Designing a minibinder against a Fusarium AA1-like protein

The site on this AA1-like domain-containing protein from Fusarium poses a problem of mixed chemistry. Strands, loops and helical stretches place nonpolar side chains beside hydroxyls, charges and backbone groups. A binder has to cover the greasy surface while offering partners to the polar groups that it cuts off from water.

The target sequence, which may be one domain of the protein: MQFGLLFLSVLPATWAAHLYAVPQSLSLLETSAEDNGCTLPDTYRIQDFKAESKDSGKTLSGFDFVFFDQDTKLTTPCHKNASSKAITGLGGRDRFACDNDAVEFIWTDDTKKLWMMEKVCQQQDGSIPYEASGSIILNVKCARTGGCSSNSTDQKSSFTSLQPVREAPPS

The starting minibinder, 82 residues long: MKTLREFFDEISEEEFKEFSKKLEKYLKEKLKERFKEKGYPPELQIFSFNKELRVEHPNPKNLLAVFKVIDEFREKYEKEKQ

Backbone model:
Amino acid sequence: MQFGLLFLSVLPATWAAHLYAVPQSLSLLETSAEDNGCTLPDTYRIQDFKAESKDSGKTLSGFDFVFFDQDTKLTTPCHKNASSKAITGLGGRDRFACDNDAVEFIWTDDTKKLWMMEKVCQQQDGSIPYEASGSIILNVKCARTGGCSSNSTDQKSSFTSLQPVREAPPS
Amino acid sequence: MKTLREFFDEISEEEFKEFSKKLEKYLKEKLKERFKEKGYPPELQIFSFNKELRVEHPNPKNLLAVFKVIDEFREKYEKEKQ
Repeated sequence: MQFGLLFLSVLPATWAAHLYAVPQSLSLLETSAEDNGCTLPDTYRIQDFKAESKDSGKTLSGFDFVFFDQDTKLTTPCHKNASSKAITGLGGRDRFACDNDAVEFIWTDDTKKLWMMEKVCQQQDGSIPYEASGSIILNVKCARTGGCSSNSTDQKSSFTSLQPVREAPPS
Repeated sequence: MKTLREFFDEISEEEFKEFSKKLEKYLKEKLKERFKEKGYPPELQIFSFNKELRVEHPNPKNLLAVFKVIDEFREKYEKEKQ
């Protein structure tokens, strides 16, 4: 096994091609500067995560946080509550849009994992071909009153995945 | 310029599976050529299912580089079908 691991943590079963690798600093990396001016963000932050739970933190009945893309400076509030409308995403897992709908997320109660997705690489014609994503596991602590928070008000994570956007732009 | 999402929306799930199989072969060949003797990045993973295609790698520059090769293949694939 030569490092081609399949990660299935938040998505349904997929299959993967196993590939051998060469150092990341080679000529492929130089083409990104010539690739229609697209530069992927590297780092995002989850700020001021707060939640409510009716079962001592096993599941969250609602939560709020601020998403901050450190590279593009995009900031948006994000929330999930009883009135939030789910968008079916990868593998049938529910996605939710943030206040800025260029940013979406998936939350998994069992693992306390938050997946963030951000539309990236806007082209000169205005189309947006890709979304970048990454995940973070939050350490959520809940009081007896049901109020919950993370052990940090500002948590950093990285984008490690790229995919075509889930919907084509409207015509 | 047609995006990959637009292309995937135009084809059937059966054609998406055919595309994915041919893409896997193309990627293995092209990435070996670009890295010459060493092959592909060891942390690179590609997931293809249900008209979704996701590339994972800890270095975001490799994500774009792989999608550039994927777009090259998609253009060739479409021209061969015409």

At the outset, the binder's second strand pairs with a target strand through backbone hydrogen bonds, from binder V55 to target L162 and from binder H57 to target T160. Its first helix meets the target from P164 to A168, and its third helix lies across target L40, Y130 and L162.

All structures and binding effects here come from computation, not from measurement. Each variant is built on the incumbent, the best design so far, and its changes carry forward only if it takes the incumbent's place.

1. K38L and Q45V make two binder positions nonpolar. K38, in the second helix, grazes target Y20 and P23, while Q45, in the first strand, has no lasting partner. The pair is predicted to be neutral, and the incumbent stays. In a shifted pose, L38 rests against target P23 and V45 brushes A17 and H18. Binder F35 gains target Y20 but loses L26, so the new contacts may largely substitute for old ones.

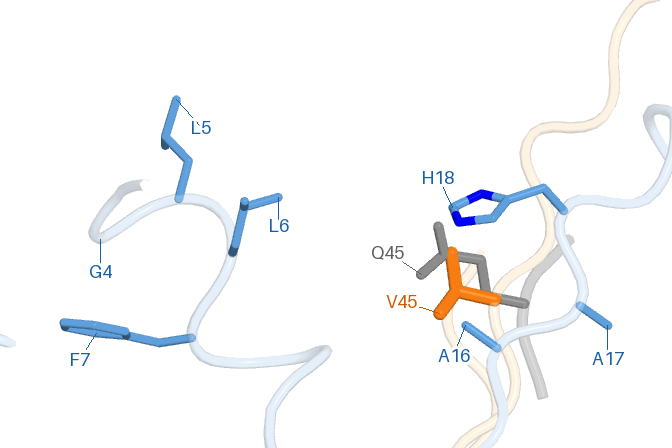
Q45V, with the old side chain in gray, the new one in orange, and target residues including A17 and H18 in blue. Each close-up shows one of several predicted models, with close polar atoms joined by dashes; the text follows the consensus of the predictions, so the two can differ.

2. P41Y and L44R alter a binder loop, where P41 lightly touches target L19 and V22, and L44 skims A17. This variant is a far poorer predicted binder and is dropped. Neither new side chain finds a steady partner. The binder shifts, its L4 leaves target P164, and its R5 loses E167 and A168 while nearing the like charge of R166. The loop may help position distant contacts, though the two changes cannot be judged separately.

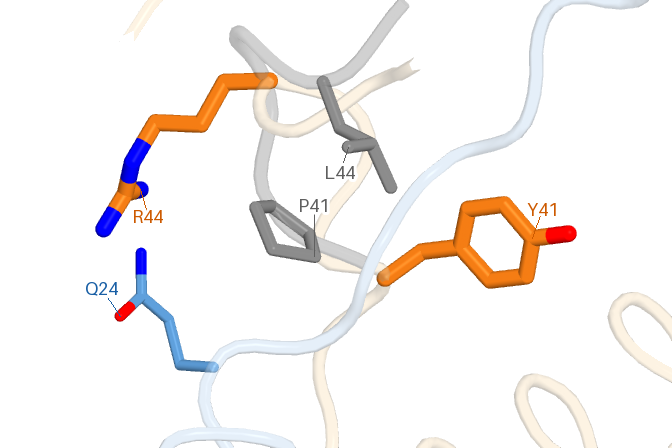
P41Y and L44R with target Q24, the old binder laid onto the new pose.

3. L63F puts an aromatic ring in the third helix, where leucine nestles among target L40, T160, S161 and L162. The change is predicted to be strongly deleterious and is discarded. No reliable pose emerges, so there are no new contacts to read. A plausible explanation is that this enclosed space fits a branched leucine but cannot take a larger, rigid ring.

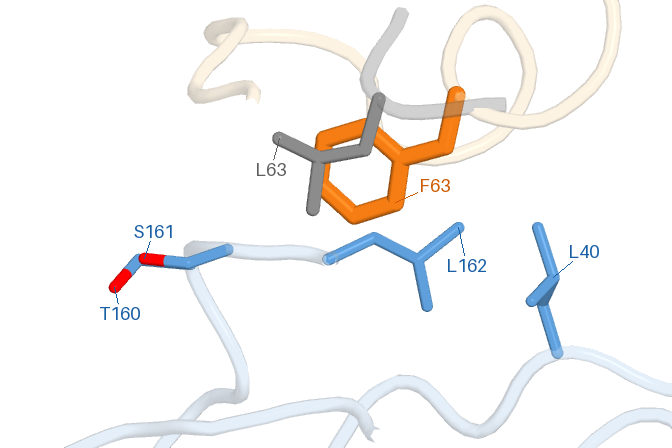
L63F with target L40, T160, S161 and L162.

4. E43D shortens an acidic residue in the binder loop that has no persistent contact with the target. The variant comes out level in the prediction, so E43 remains. The aspartate does lie against target A21, but a small contact between a charged side chain and alanine probably offers little.

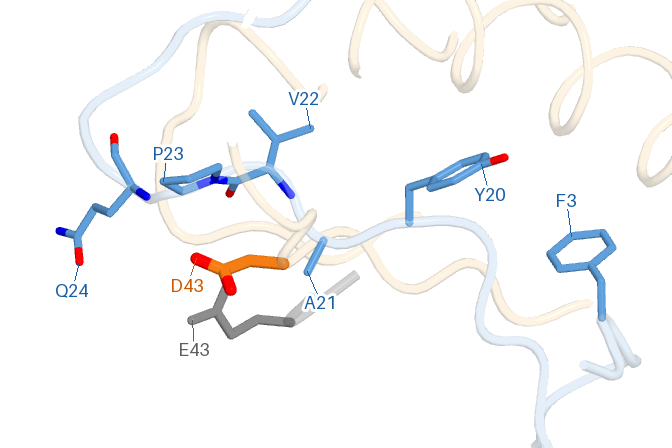
E43D with target F3 and the stretch from Y20 to Q24.

5. Y40F removes the hydroxyl from a binder loop tyrosine that only brushes target L19, A21 and V22. Predicted binding is essentially unchanged, and the incumbent holds. The phenylalanine makes similarly faint contact with target A21 and P23, which suggests that the hydroxyl neither supplies an important bond nor carries much of a burial penalty.

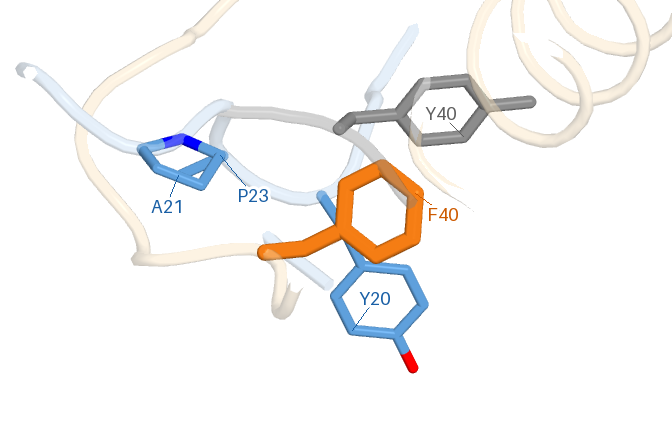
Y40F with target Y20, A21 and P23, the old binder laid onto the new pose.

6. L4K introduces a charge into the first helix, replacing a leucine that sits against target P164. The variant is predicted to bind far worse and is set aside. It cannot be placed on the target with confidence. Proline's ring offers a nonpolar face that suits leucine, and lysine probably covers it poorly while bringing a charge that is costly to strip of water.

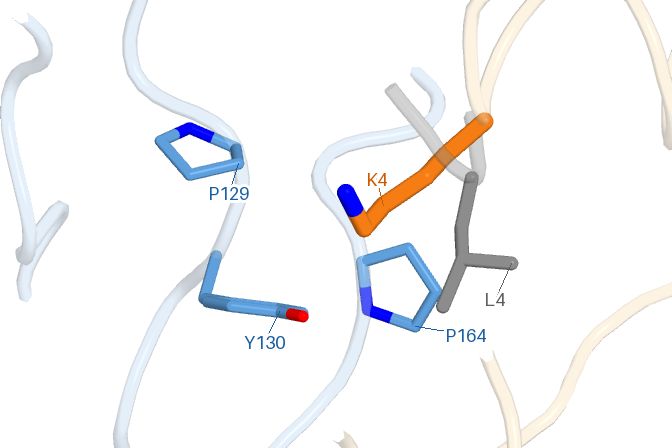
L4K with target P129, Y130 and P164.

7. R5Y changes the next position in that helix. The arginine hydrogen-bonds to the backbone of target V165 and runs along V165, R166, E167 and A168. The variant comes out behind in the prediction, so R5 stays. Tyrosine touches only target P164 and R166 and lacks the hydrogen bond. As the pose moves, binder L4 loses P164, and a new salt bridge from binder D9 to target R166 apparently fails to compensate. Arginine's reach seems well suited to this loop.

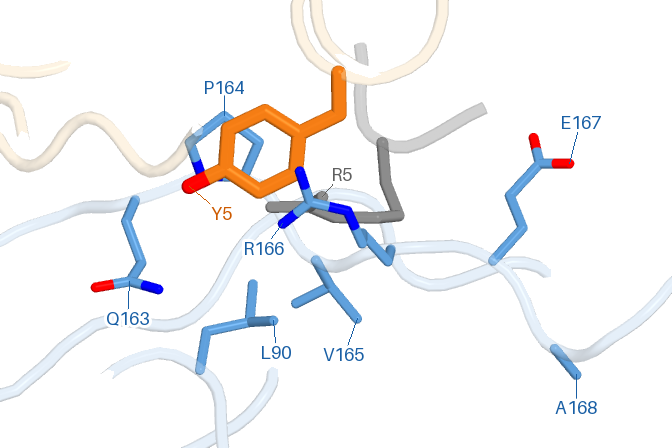
R5Y with target L90 and residues Q163 through A168.

8. P42V and V55M come together. Binder P42, in the loop, grazes target L19 and V22, and V55, in the second strand, pairs its backbone with target L162. Predicted binding is much worse, and neither change is kept. The model finds no trustworthy pose. Methionine could in principle make the same backbone bond, so its longer side chain may disturb the strand, or losing proline may loosen the loop. Either or both could be responsible.

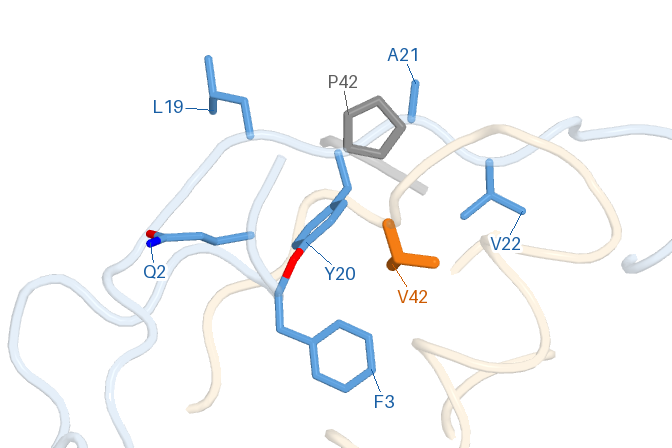
P42V with target Q2, F3 and residues L19 through V22.

9. E56S and P60S install two serines. Binder E56, in the second strand, lies against target S161, and P60, early in the third helix, rests on target L40. The result is a better predicted binder and becomes the incumbent. S56 now hydrogen-bonds to target S161 and S60 to target D42, although binder L63 loses touch with L40. Short hydroxyl side chains seem to match these nearby polar groups, but the benefit cannot be assigned to either serine alone.

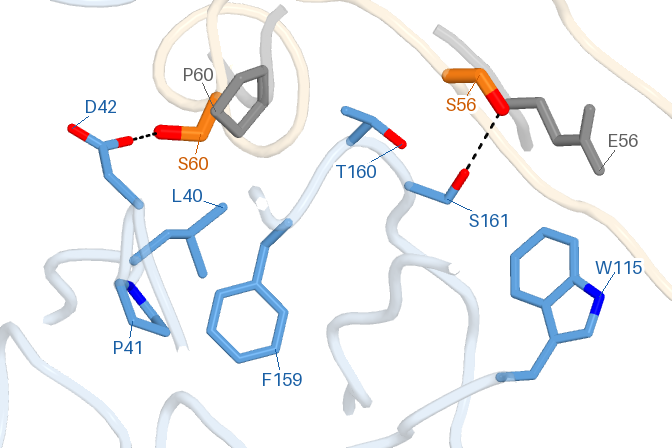
P60S and E56S with target residues including L40, D42, T160 and S161.

10. F67W enlarges a ring in the third helix that contacts target Y130, L162, Q163 and P164. In the prediction this variant falls far behind, and it is not retained. No dependable pose is found. Phenylalanine already has close neighbours, so the likeliest reading is that tryptophan's fused rings need more room than the site offers.

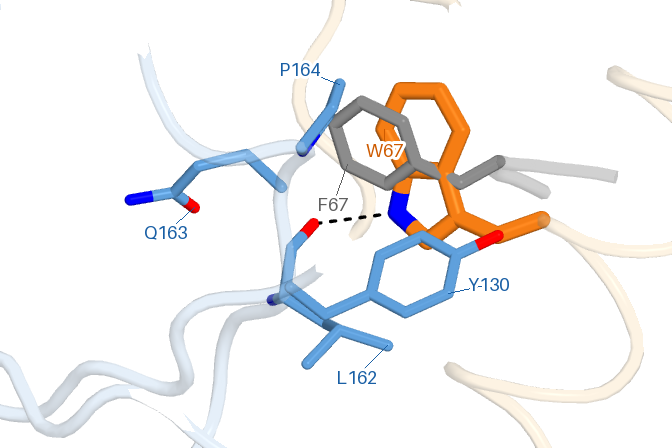
F67W with target Y130, L162, Q163 and P164.

11. R5H replaces the arginine that spans target V165 to A168, and K28M replaces a second-helix lysine that skims target Y20. Together they are predicted to be strongly deleterious, leaving the incumbent in place. The pose shifts and M28 settles against Y20. Histidine keeps the hydrogen bond to the V165 backbone but, like tyrosine earlier, misses E167 and A168. This again hints that reach matters, although K28M may share responsibility.

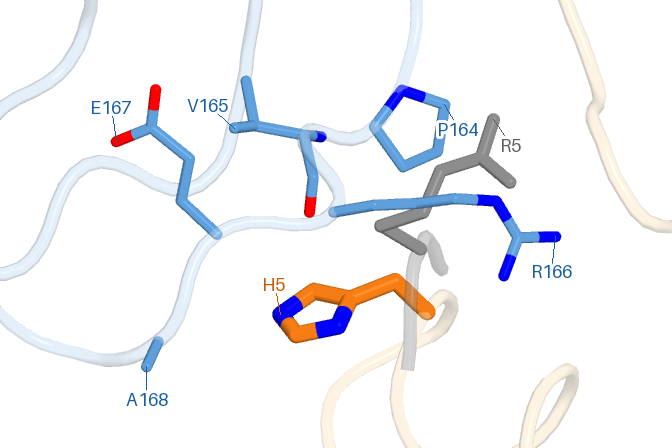
R5H with target residues P164 through A168.

12. F49G removes the whole side chain from a first-strand residue with no stable target contact. The change is predicted to be neutral and is not carried forward. Glycine just reaches target A13. In the adjusted pose, binder R54 gains a hydrogen bond to target S161 and binder Y40 meets target P23, while binder R5 loses A168. The ring appears dispensable for the modelled interface, though that says little about the stability of the binder's fold.

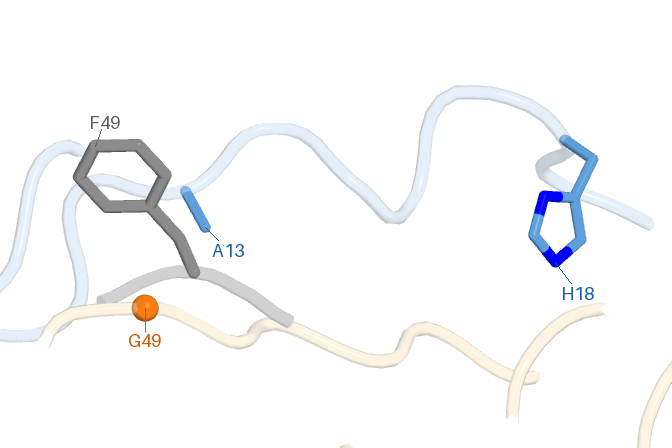
F49G with target A13 and H18.

13. R54M removes a charge from the second strand, where arginine lies across target S161 and Q163. The variant is predicted to bind worse, so the arginine stays. Methionine keeps both contacts and adds target L5 and F7, so the contacts do not explain the loss. Perhaps a polar tip simply suits the surroundings of serine and glutamine better.

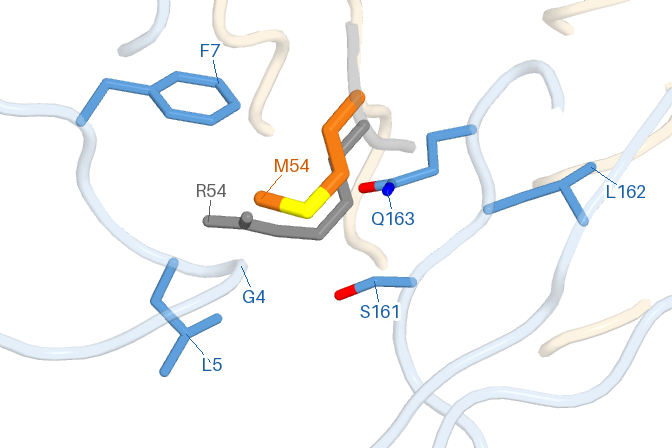
R54M with target residues including L5, F7, S161 and Q163.

14. E24M and K68P affect two helices. Binder E24, in the second, touches target W15 and Y20, and K68, in the third, hydrogen-bonds to the backbone of target S32. A far poorer predicted binder results, and both changes are dropped. Its position on the target is uncertain. Proline is the natural suspect, since it removes the lysine's bond and lacks the backbone NH that a helix relies on, but E24M is not tested separately.

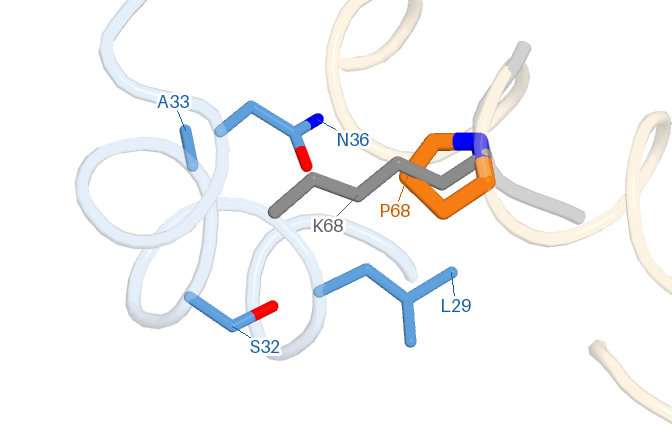
K68P with target L29, S32, A33 and N36, the variant laid onto the earlier design's pose.

15. F67M swaps the third-helix ring that meets target Y130, L162, Q163 and P164 for a flexible nonpolar chain. The change is predicted to be beneficial and joins the two serines in a new incumbent. Methionine keeps all those partners except P164. The pose shifts, binder L63 regains target L40, and binder F35 reaches target L19. Taken with the tryptophan result, this suggests a tight space in which a slimmer side chain lets the helix seat more comfortably.

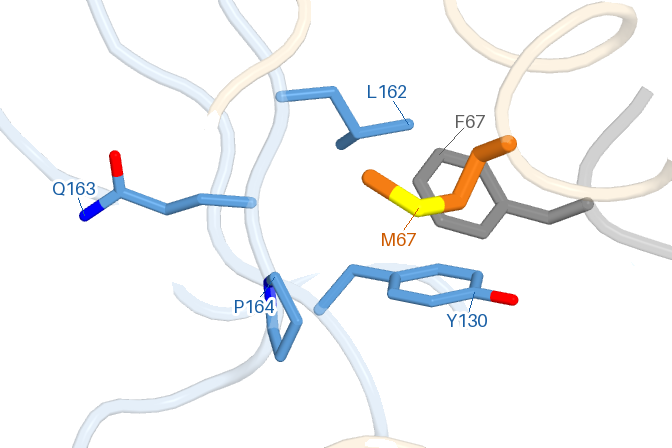
F67M with target Y130, L162, Q163 and P164.

16. I46V trims a first-strand residue that makes glancing contact with target W15. The prediction is about even, and the incumbent keeps I46. Valine sits more fully against W15 in a shifted pose, and binder F49 and H57 pick up target M1 and V22 respectively, while binder F35 loses L19. These exchanges seem to leave little net gain.

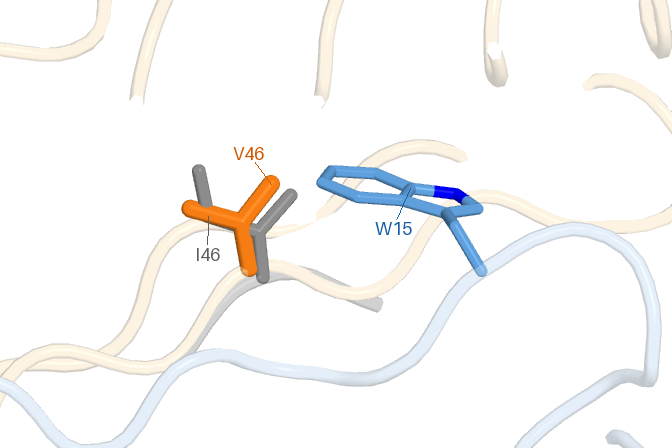
I46V with target W15, the old binder laid onto the new pose.

17. D71E lengthens an acidic side chain in the third helix by one methylene. D71 hydrogen-bonds to target Y130 in the starting design but only grazes it in the incumbent. The variant comes out ahead in the prediction and takes over. Glutamate restores the hydrogen bond, probably because its carboxylate reaches the tyrosine more easily. The pose also moves, bringing binder T3 onto target P169 and taking binder F35 from target L19 to L29, which may contribute.

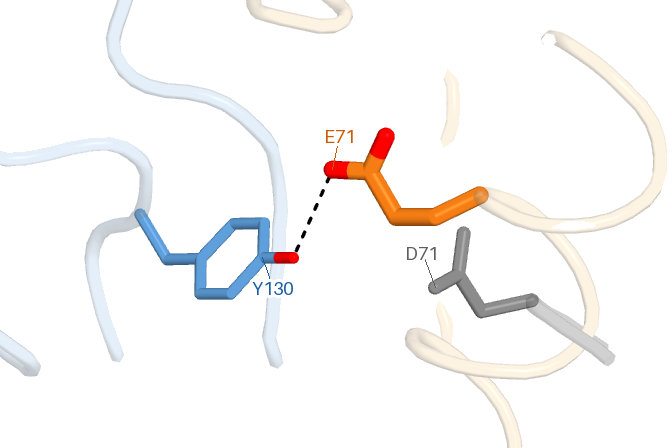
D71E with target Y130.

The best design overall carries E56S, P60S, F67M and D71E. It is predicted to bind far better than the starting design, and its interface is modelled with confidence.

Its sequence: MKTLREFFDEISEEEFKEFSKKLEKYLKEKLKERFKEKGYPPELQIFSFNKELRVSHPNSKNLLAVMKVIEEFREKYEKEKQ

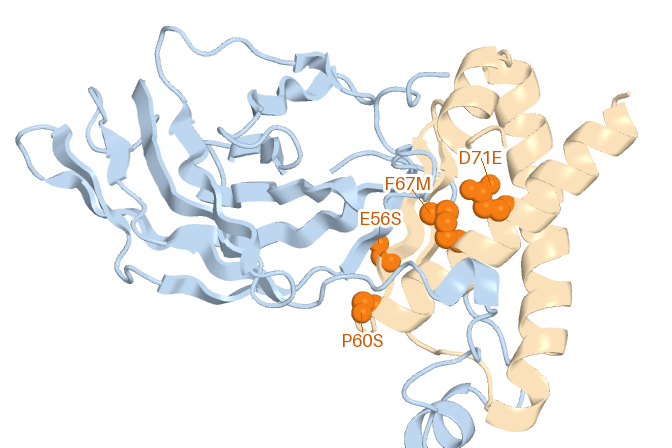
The whole final complex, with the target in pale blue, the binder in pale orange, and side chains that differ from the start as orange spheres.

The predictions favor a binder that pairs a strand with target T160 to L162 and supports it with closely fitted helices. Binder V55 and H57 supply the backbone bonds. Beside them, polar side chains appear to suit target S161 and Q163: arginine is preferred to methionine at binder position 54, and serine at 56 is favored in combination with serine at 60. In the final model S60 rests on target L40, so its earlier bond to D42 should not be treated as a requirement.

In the binder's helices, the predictions favor nonpolar side chains of moderate size: leucine at 4 against target P164, leucine at 63 between target L40 and L162, and methionine at 67 beside target Y130. Around these they favor long, charged side chains, with arginine at 5 following the target loop from V165 to A168 and glutamate at 71 reaching Y130. Binder K68 adds a modelled salt bridge to target D35, though its value is not tested alone.

The predictions argue against larger rings at binder positions 63 and 67, lysine at 4, and rings in place of arginine at 5. Paired changes also counsel caution about putting proline inside the third helix, enlarging V55 or replacing the loop prolines. Extra contacts with the target's N-terminal stretch repeatedly bring no predicted gain on their own, whereas the predicted improvements come from adjusting size, reach and hydrogen bonding around the paired strand and target Y130.